Nanobody substitutions against a Nocardia phosphopantetheine-binding protein

The target is a phosphopantetheine-binding protein from an unclassified Nocardia, and the sequence used may represent just one domain of it. Its site is largely helical, with some loop residues, and mixes hydrophobic side chains with polar and acidic ones.

Target sequence: MTATTTKVASYITSSFARDLVGTELPGDADLHAMGIVNSLGLVRLVSWVGQEFDIPVAELDFTPDQFHTVDRIVEFIRIHTDRRP

Starting nanobody (VHH): QVQLVESGGGLVQAGGSLRLSCAASGFLDGILVMRWYRQAPGKEREWVAAIVIANDRTYYADSVKGRFTISRDNAKNTVYLQMNSLKPEDTAVYYCNVNQILDDWRSVHYWGQGTQVTVSA

Predicted structure:
């Protein structure tokens, strides 16, 4: 488990699913289907990812599909941080 | 549905200033980003500035950095573009855009009709 994965999963549990704090959130768990993150929560999550990882989300062609799981969010972060000069 | 109405365009001399407004109405939950674009005659629409609604982080195209400022009011339904040190190259129709996240996690975009900005030499 990477440091990025841990940071993302911890933010999600502490912000949207406090009853799961201290429990492993599977990286392939669908955050929308499980009711953990609703549309307003997704706005907060995308904004947090942009701020925490210094990704200019407002300049990107964002799709919500990229945020359905912790694994997809980590991949989104990897893609937008690997190409920095 | 989100409705967007731009206003504040006009004719101004080079070096002058204008303030554009974009008033949003309708169902406003789930707005992620509000943006300004512009389109000059015969050119493709280009991005100008953006504000992330949840945290007020702002972003600018290189061509306008230091001259334009995007902001919003306390009601959070109106976004502004303060344009200073205007140049003839800034002449365009300016459009407001909203990116909204729906309850089924679809992303949609809404556009206003645009407001003309003309900068004379």
């Amino acid at each position: 488990m990477t440091a990025t994965t841990t940071k993302v999963a911890s933010y999600i549990t502490s912000s949207f699913a406090r009853d799961l704090v201290g429990t492993e959130l599977p990286g392939d768990a669908d955050l929308h289907a499980m009711g953990i993150v609703n549309s307003l929560g997704l706005v907060r999550l995308v904004s947090w990812v942009g701020q925490e990882f210094d990704i200019p989300v407002a300049e990107l062609d964002f799709t919500p599909d990229q945020f359905h799981t912790v694994d997809r969010i980590v991949e989104f972060i990897r893609i937008h941080t690997d190409r920095r000069p | 549905q989100v409705q967007l109405v731009e206003s504040g365009g006009g004719l101004v001399q080079a070096g002058g200033s204008l303030r554009l407004s974009c008033a949003a109405s309708g169902f406003l939950d789930g707005i992620l980003v509000m943006r300004w674009y512009r389109q000059a005659p015969g050119k493709e629409r280009e991005w100008v500035a953006a504000i992330v609604i949840a945290n007020d982080r702002t972003y600018y195209a290189d061509s306008v950095k230091g001259r334009f400022t995007i902001s919003r009011d306390n009601a959070k339904n109106t976004v502004y573009l303060q344009m200073n040190s205007l140049k003839p190259e800034d002449t365009a129709v300016y459009y407001c855009n909203v990116n909204q996240i729906l309850d089924d996690w679809r992303s949609v975009h809404y556009w206003g009709q645009g407001t003309q900005v003309t900068v004379s030499a």

Numbering is sequential along each chain and follows no antibody scheme. All structures and binding effects here are model predictions, so experiments might show something different. Every substitution was made in the nanobody and compared with the parent, meaning the best design up to that point.

1. D104W replaced a CDR3 aspartate that only grazed the target's H32. It was predicted to weaken binding greatly, and the variant could not be placed reliably on the target. So light a contact does not explain the loss, though a bulky indole may have disturbed the loop.

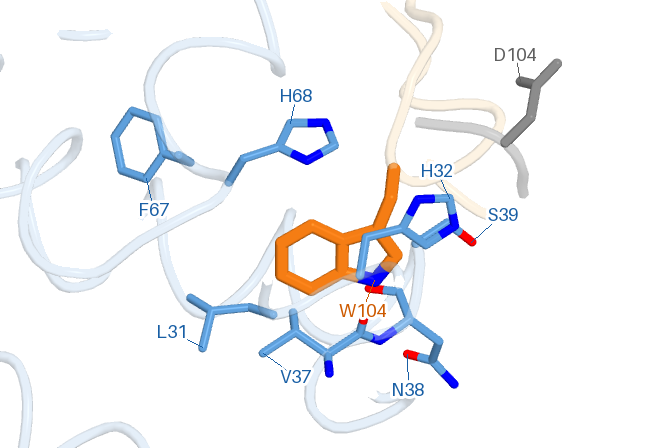
D104W laid onto the parent's pose near target H32, S39 and H68, with the old side chain gray, the new one orange and target residues blue. Here and below, any dashes link polar atoms that lie close in one sampled model; only those that persist from model to model count as bonds in the text.

2. I101S changed a CDR3 isoleucine that lay against the target's S39, L42, V43 and F62. The variant came out far behind in the prediction, with no trustworthy pose. A small, polar serine probably could not cover this mostly hydrophobic patch.

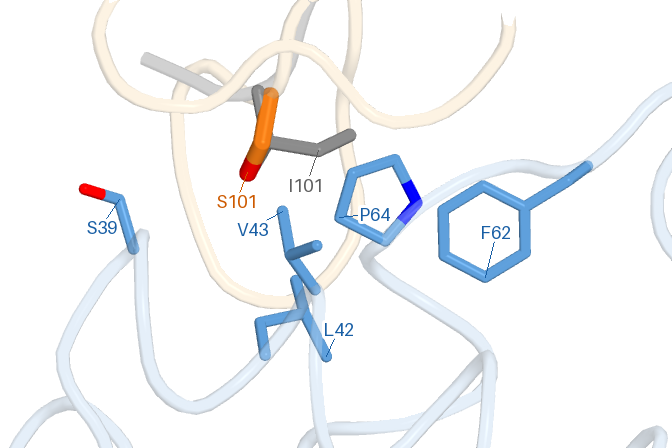
I101S laid onto the parent's pose, with target S39, L42, V43 and F62.

3. V33F altered a CDR1 valine whose one partner was the target's A58. This was predicted to improve binding, and the variant became the parent. The ring reached target V57 as well as A58, and nanobody V52 gained contact with target S47, although nanobody D103 lost a backbone hydrogen bond to target H32. The broader nonpolar contact likely outweighed that loss.

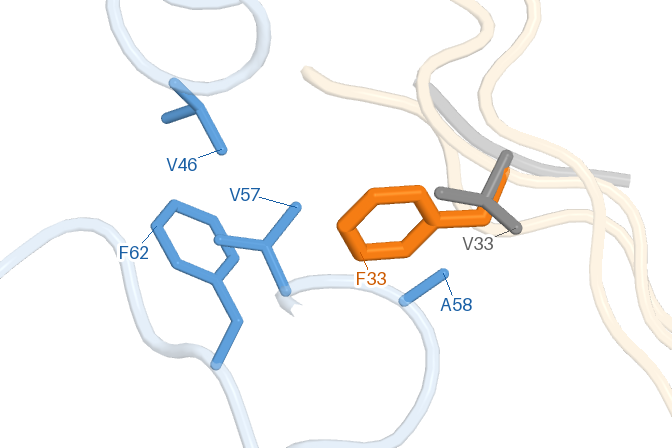
V33F with target V46, V57, A58 and F62.

4. S107W exchanged a CDR3 serine that rested against the target's P64. The result was inferior by the score. Tryptophan touched target F62, T63 and P64, but nanobody L32 lost its contact with F62. The large ring may have gained its contacts at the expense of an existing one.

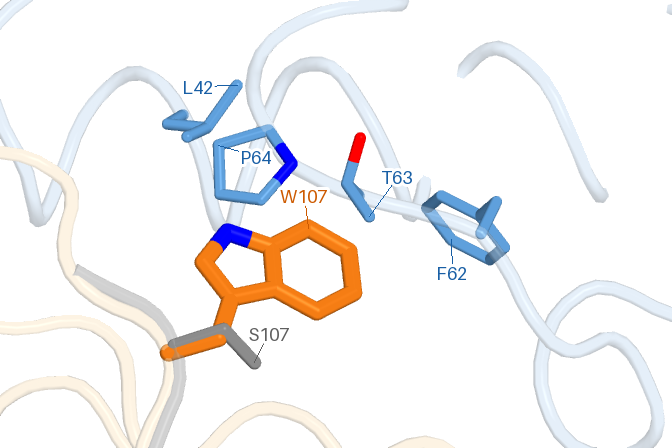
S107W with target F62, T63 and P64.

5. I101M replaced the CDR3 isoleucine, which in this parent contacted target S39, L42 and V43. Binding was predicted to diminish sharply, and no dependable pose emerged. Methionine is hydrophobic too, so together with the serine result this suggested a need for isoleucine's compact, branched shape.

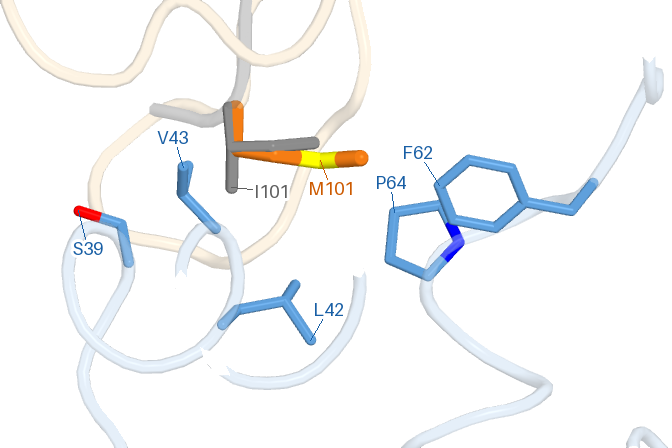
I101M with target S39, L42, V43 and F62.

6. F33L swapped out the CDR1 ring lying against target V57 and A58. It was predicted to impair binding severely. Leucine kept only A58, and a regained contact between nanobody I101 and target F62 did not compensate. The aliphatic side chain apparently lacked the reach to cover V57.

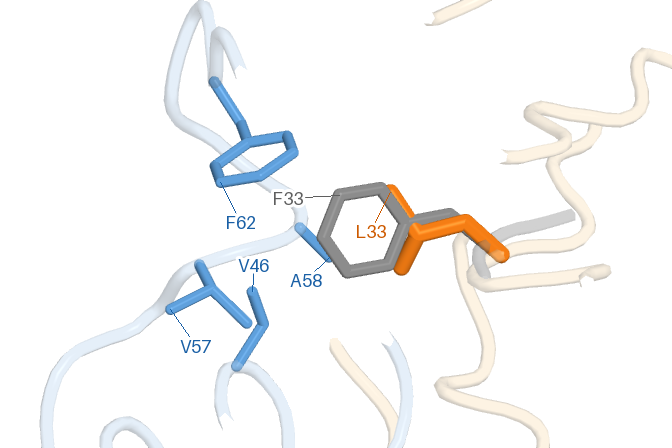
F33L with target V46, V57, A58 and F62.

7. R35S changed a CDR1 arginine that hydrogen-bonded to the backbone of target A58. The variant came out behind in the prediction. Serine made no stable contact with the target, probably being too short to reach that backbone. Nanobody Y59 gained a hydrogen bond and packing with target I55, and nanobody W105 met target S39, but these did not make up the difference.

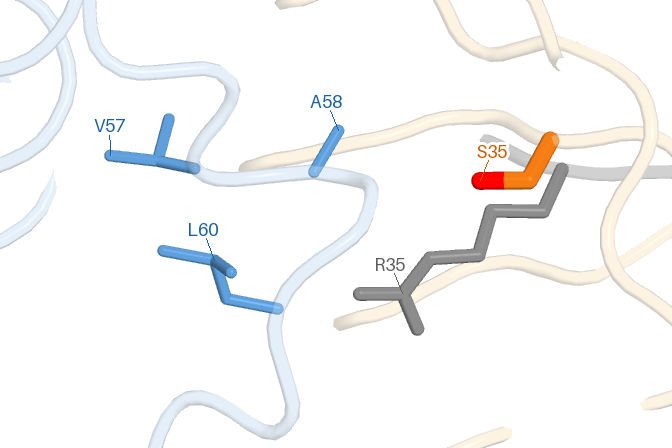
R35S with target V57, A58 and L60.

8. R35Y replaced the same arginine, again bonded to the backbone of target A58. This substitution was predicted to strengthen binding and was carried forward alongside V33F. Tyrosine preserved the hydrogen bond and also pressed against A58. Its hydroxyl presumably took over the polar role while its fairly rigid ring added packing.

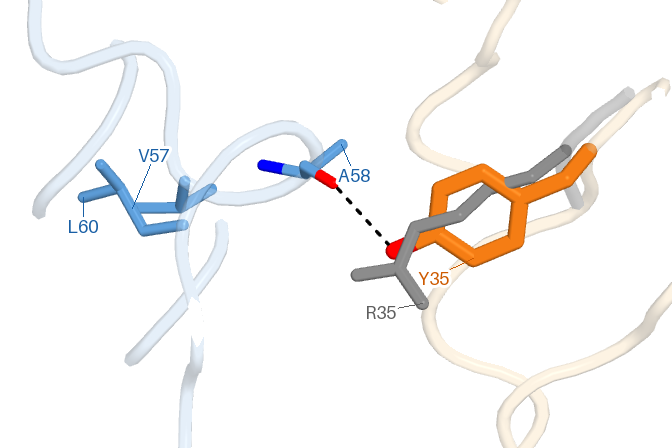
R35Y with target V57, A58 and L60.

9. W105F altered a CDR3 tryptophan that contacted target H32, V37, L42, P64, F67 and H68 and hydrogen-bonded to the V37 backbone. It was predicted to weaken binding. Phenylalanine picked up target N38 but lost P64, F67 and the hydrogen bond. It has a smaller ring and no NH donor, and either shortcoming could have mattered.

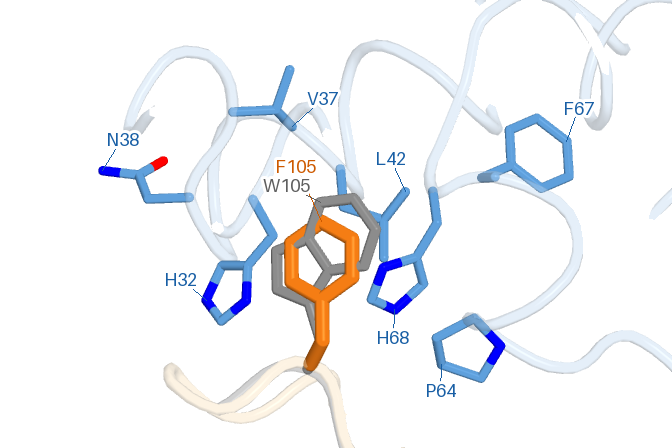
W105F with target H32, V37, N38, L42, P64, F67 and H68.

10. G30I replaced a CDR1 glycine that just brushed target L40 and V43. The variant was inferior by the score, even though isoleucine settled against L40. The contacts do not explain this, but a bulky, beta-branched residue may have strained the loop.

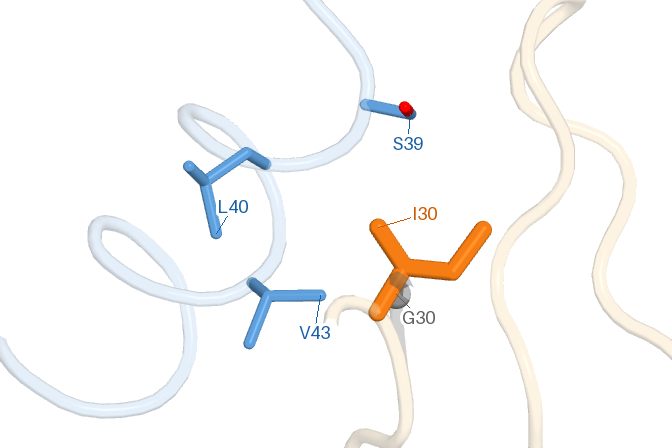
G30I with target S39, L40 and V43.

11. S107L changed the CDR3 serine beside target P64. Predicted binding was essentially unchanged, and the parent was kept. Leucine touched both F62 and P64 on the target, without the loss of a neighboring contact seen with tryptophan. There seemed to be room for it, but little to gain.

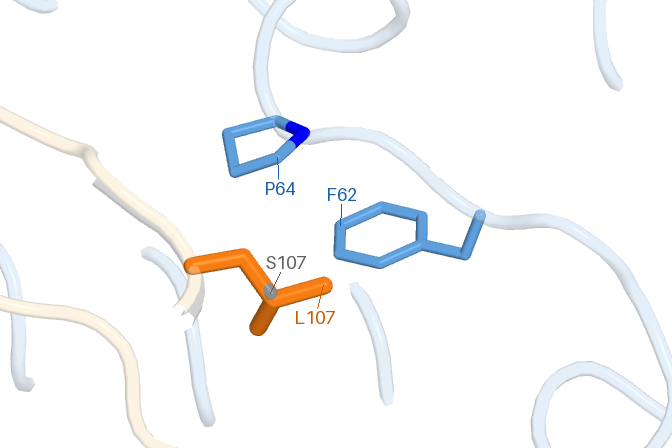
S107L with target F62 and P64.

12. N55L exchanged a CDR2 asparagine that hydrogen-bonded to the backbone of target S47 and to Q51. The variant fell far behind in the prediction. Leucine still lay against both residues but formed neither bond, and nanobody R57 lost its packing against Q51. This polar spot probably needed a hydrogen-bonding partner.

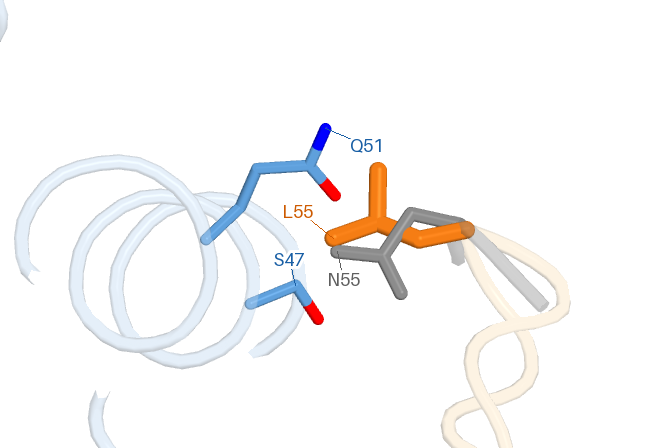
N55L with target S47 and Q51.

13. Y35W replaced the CDR1 tyrosine that both touched target A58 and hydrogen-bonded to its backbone. A large drop in binding was predicted. Tryptophan kept the bond but lost the packing. Arginine had also managed without that packing, so the contacts alone do not explain so large a drop, and the wider ring may simply have fitted poorly.

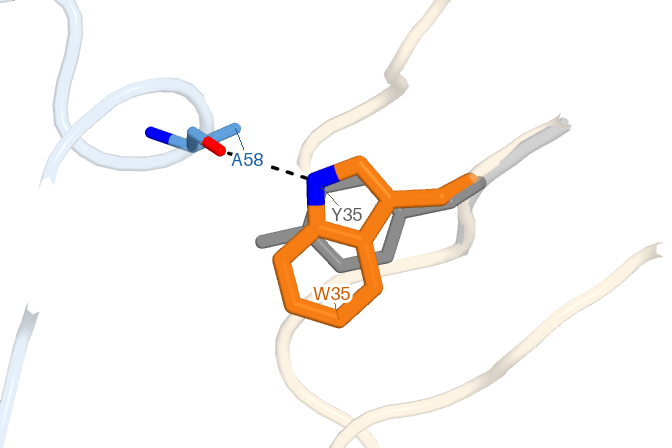
Y35W with target A58.

14. F33V put the starting valine back in place of the ring against target V57 and A58, now with nanobody Y35 present. The variant was far inferior by the score. Valine touched only A58, and nanobody V52 lost target S47. Both contacts gained in trial 3 were thus undone, suggesting that the ring also helped seat CDR2.

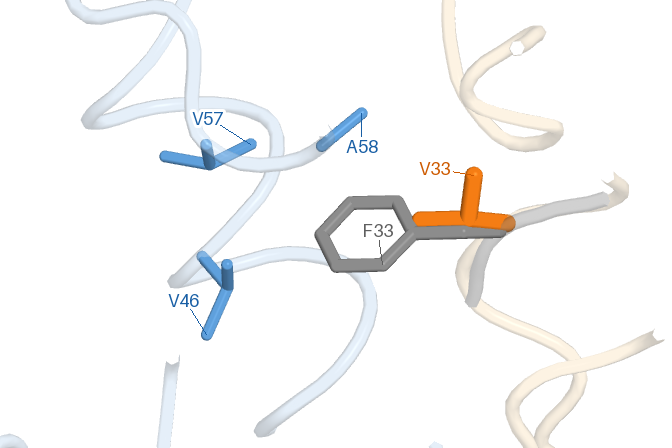
F33V with target V46, V57 and A58.

15. F33S changed that same phenylalanine, in contact with target V57 and A58. It was predicted to diminish binding greatly. Serine scarcely reached even A58. Like valine and leucine it missed V57, consistent with a need for a large nonpolar surface here.

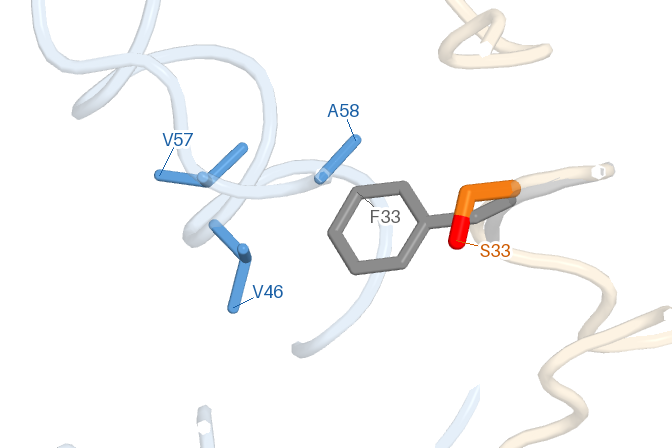
F33S with target V46, V57 and A58.

16. W105K replaced the CDR3 tryptophan that spanned target H32, V37, L42, P64, F67 and H68 and bonded to the V37 backbone. The prediction was for severely impaired binding. Lysine only skimmed P64 and H68, and the interface shifted. Nanobody D104 gained contacts with target H32 and H68, and nanobody F33 with target F62, while nanobody L32 lost F62 and nanobody D103 lost its hydrogen bond to target S39. A flexible, charged chain was likely a poor filler for this largely hydrophobic pocket.

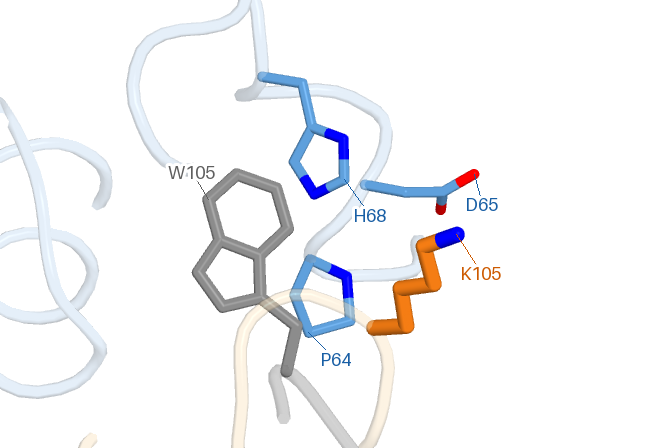
W105K with the old binder laid onto the new pose, showing target P64, D65 and H68.

17. S107A removed the hydroxyl from the CDR3 serine next to target P64. The variant came out about level in the prediction, so serine stayed. Alanine maintained the P64 contact, which suggested that the hydroxyl contributed little.

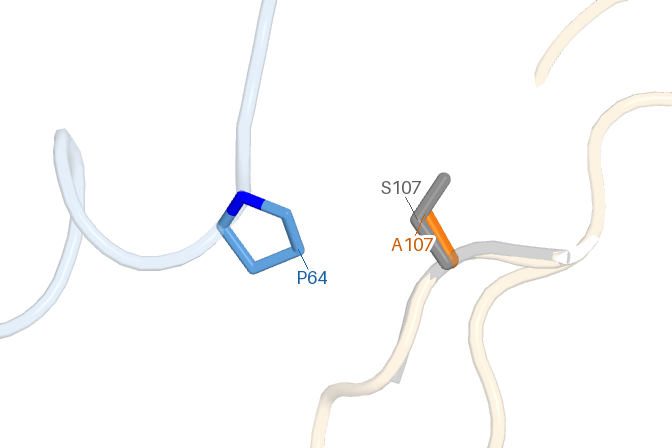
S107A with target P64.

18. Y59N changed a CDR2 tyrosine lying across target P56, A58 and E59. Predicted binding hardly moved, and the substitution was not kept. Asparagine retained only E59. Nanobody R57 gained a hydrogen bond to the backbone of target G50 and packing against D54, while it and nanobody N55 lost their contacts with target Q51. The gains and losses may have roughly cancelled.

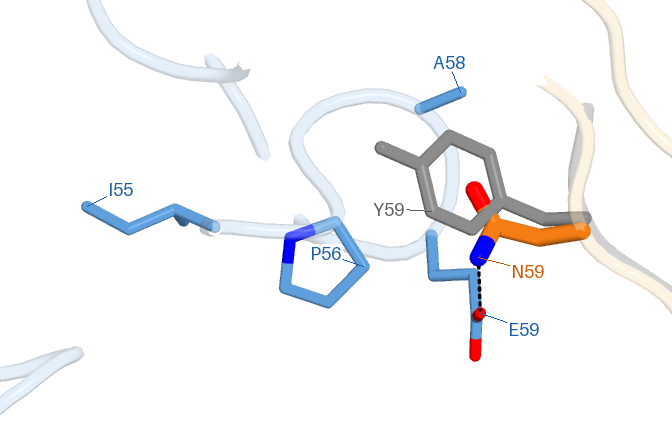
Y59N with target I55, P56, A58 and E59.

19. G30A added a methyl group to the CDR1 glycine that lightly touched target L40 and V43. It was predicted to boost binding, and the variant became the parent. Alanine rested against target S39. A methyl may have added contact and steadied the loop without the bulk of isoleucine.

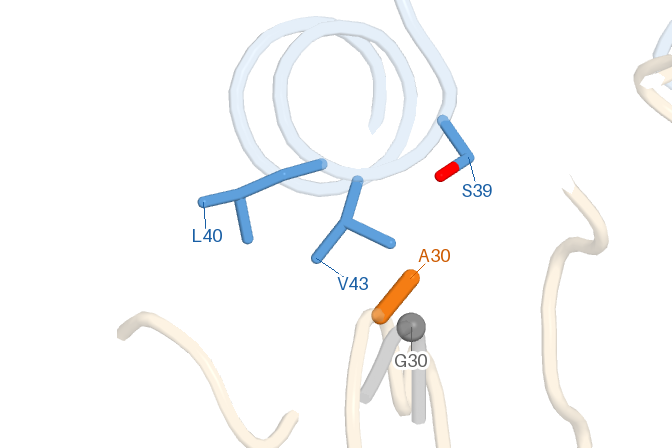
G30A with target S39, L40 and V43.

The best design overall carried G30A/V33F/R35Y, all in CDR1. It was predicted to bind far more strongly than the starting nanobody, and its interface was modelled with confidence.

Final sequence: QVQLVESGGGLVQAGGSLRLSCAASGFLDAILFMYWYRQAPGKEREWVAAIVIANDRTYYADSVKGRFTISRDNAKNTVYLQMNSLKPEDTAVYYCNVNQILDDWRSVHYWGQGTQVTVSA

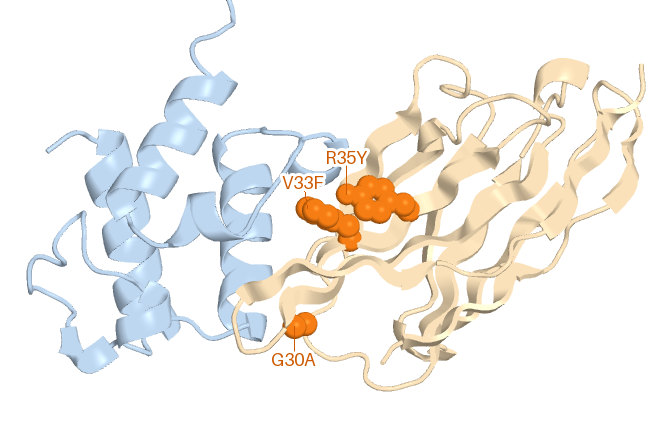
The whole final complex, with the target pale blue, the nanobody pale orange and the side chains that differ from the start as orange spheres.

So what did this target want from a binder? The predictions favored nonpolar side chains of specific shapes at three nanobody positions: phenylalanine at 33 against target V57 and A58, isoleucine at 101 against target S39, L42 and V43, and tryptophan at 105 in the pocket bounded by target H32, V37, L42, P64, F67 and H68. They also favored hydrogen bonds to the target's backbone, from W105 to V37, from Y35 to A58 and from N55 to S47, with N55 also bonding to Q51. Position 30 did best with a small alanine.

Nanobody position 59 tolerated asparagine, and 107 tolerated alanine or leucine, without predicted benefit. The final interface also included nanobody L32 on the target's hydrophobic patch, D103 bonding to target H32 and S39, and R57 in a salt bridge with target D54, but these positions were never varied.

The predictions argued against smaller or more flexible replacements at 33, 101 and 105, leucine at 55, serine at 35, isoleucine at 30, and tryptophan at 35, 104 or 107. Extra bulk and extra contacts were not enough on their own: the favored side chains were those that appeared to fit the local shape while preserving the key hydrogen bonds.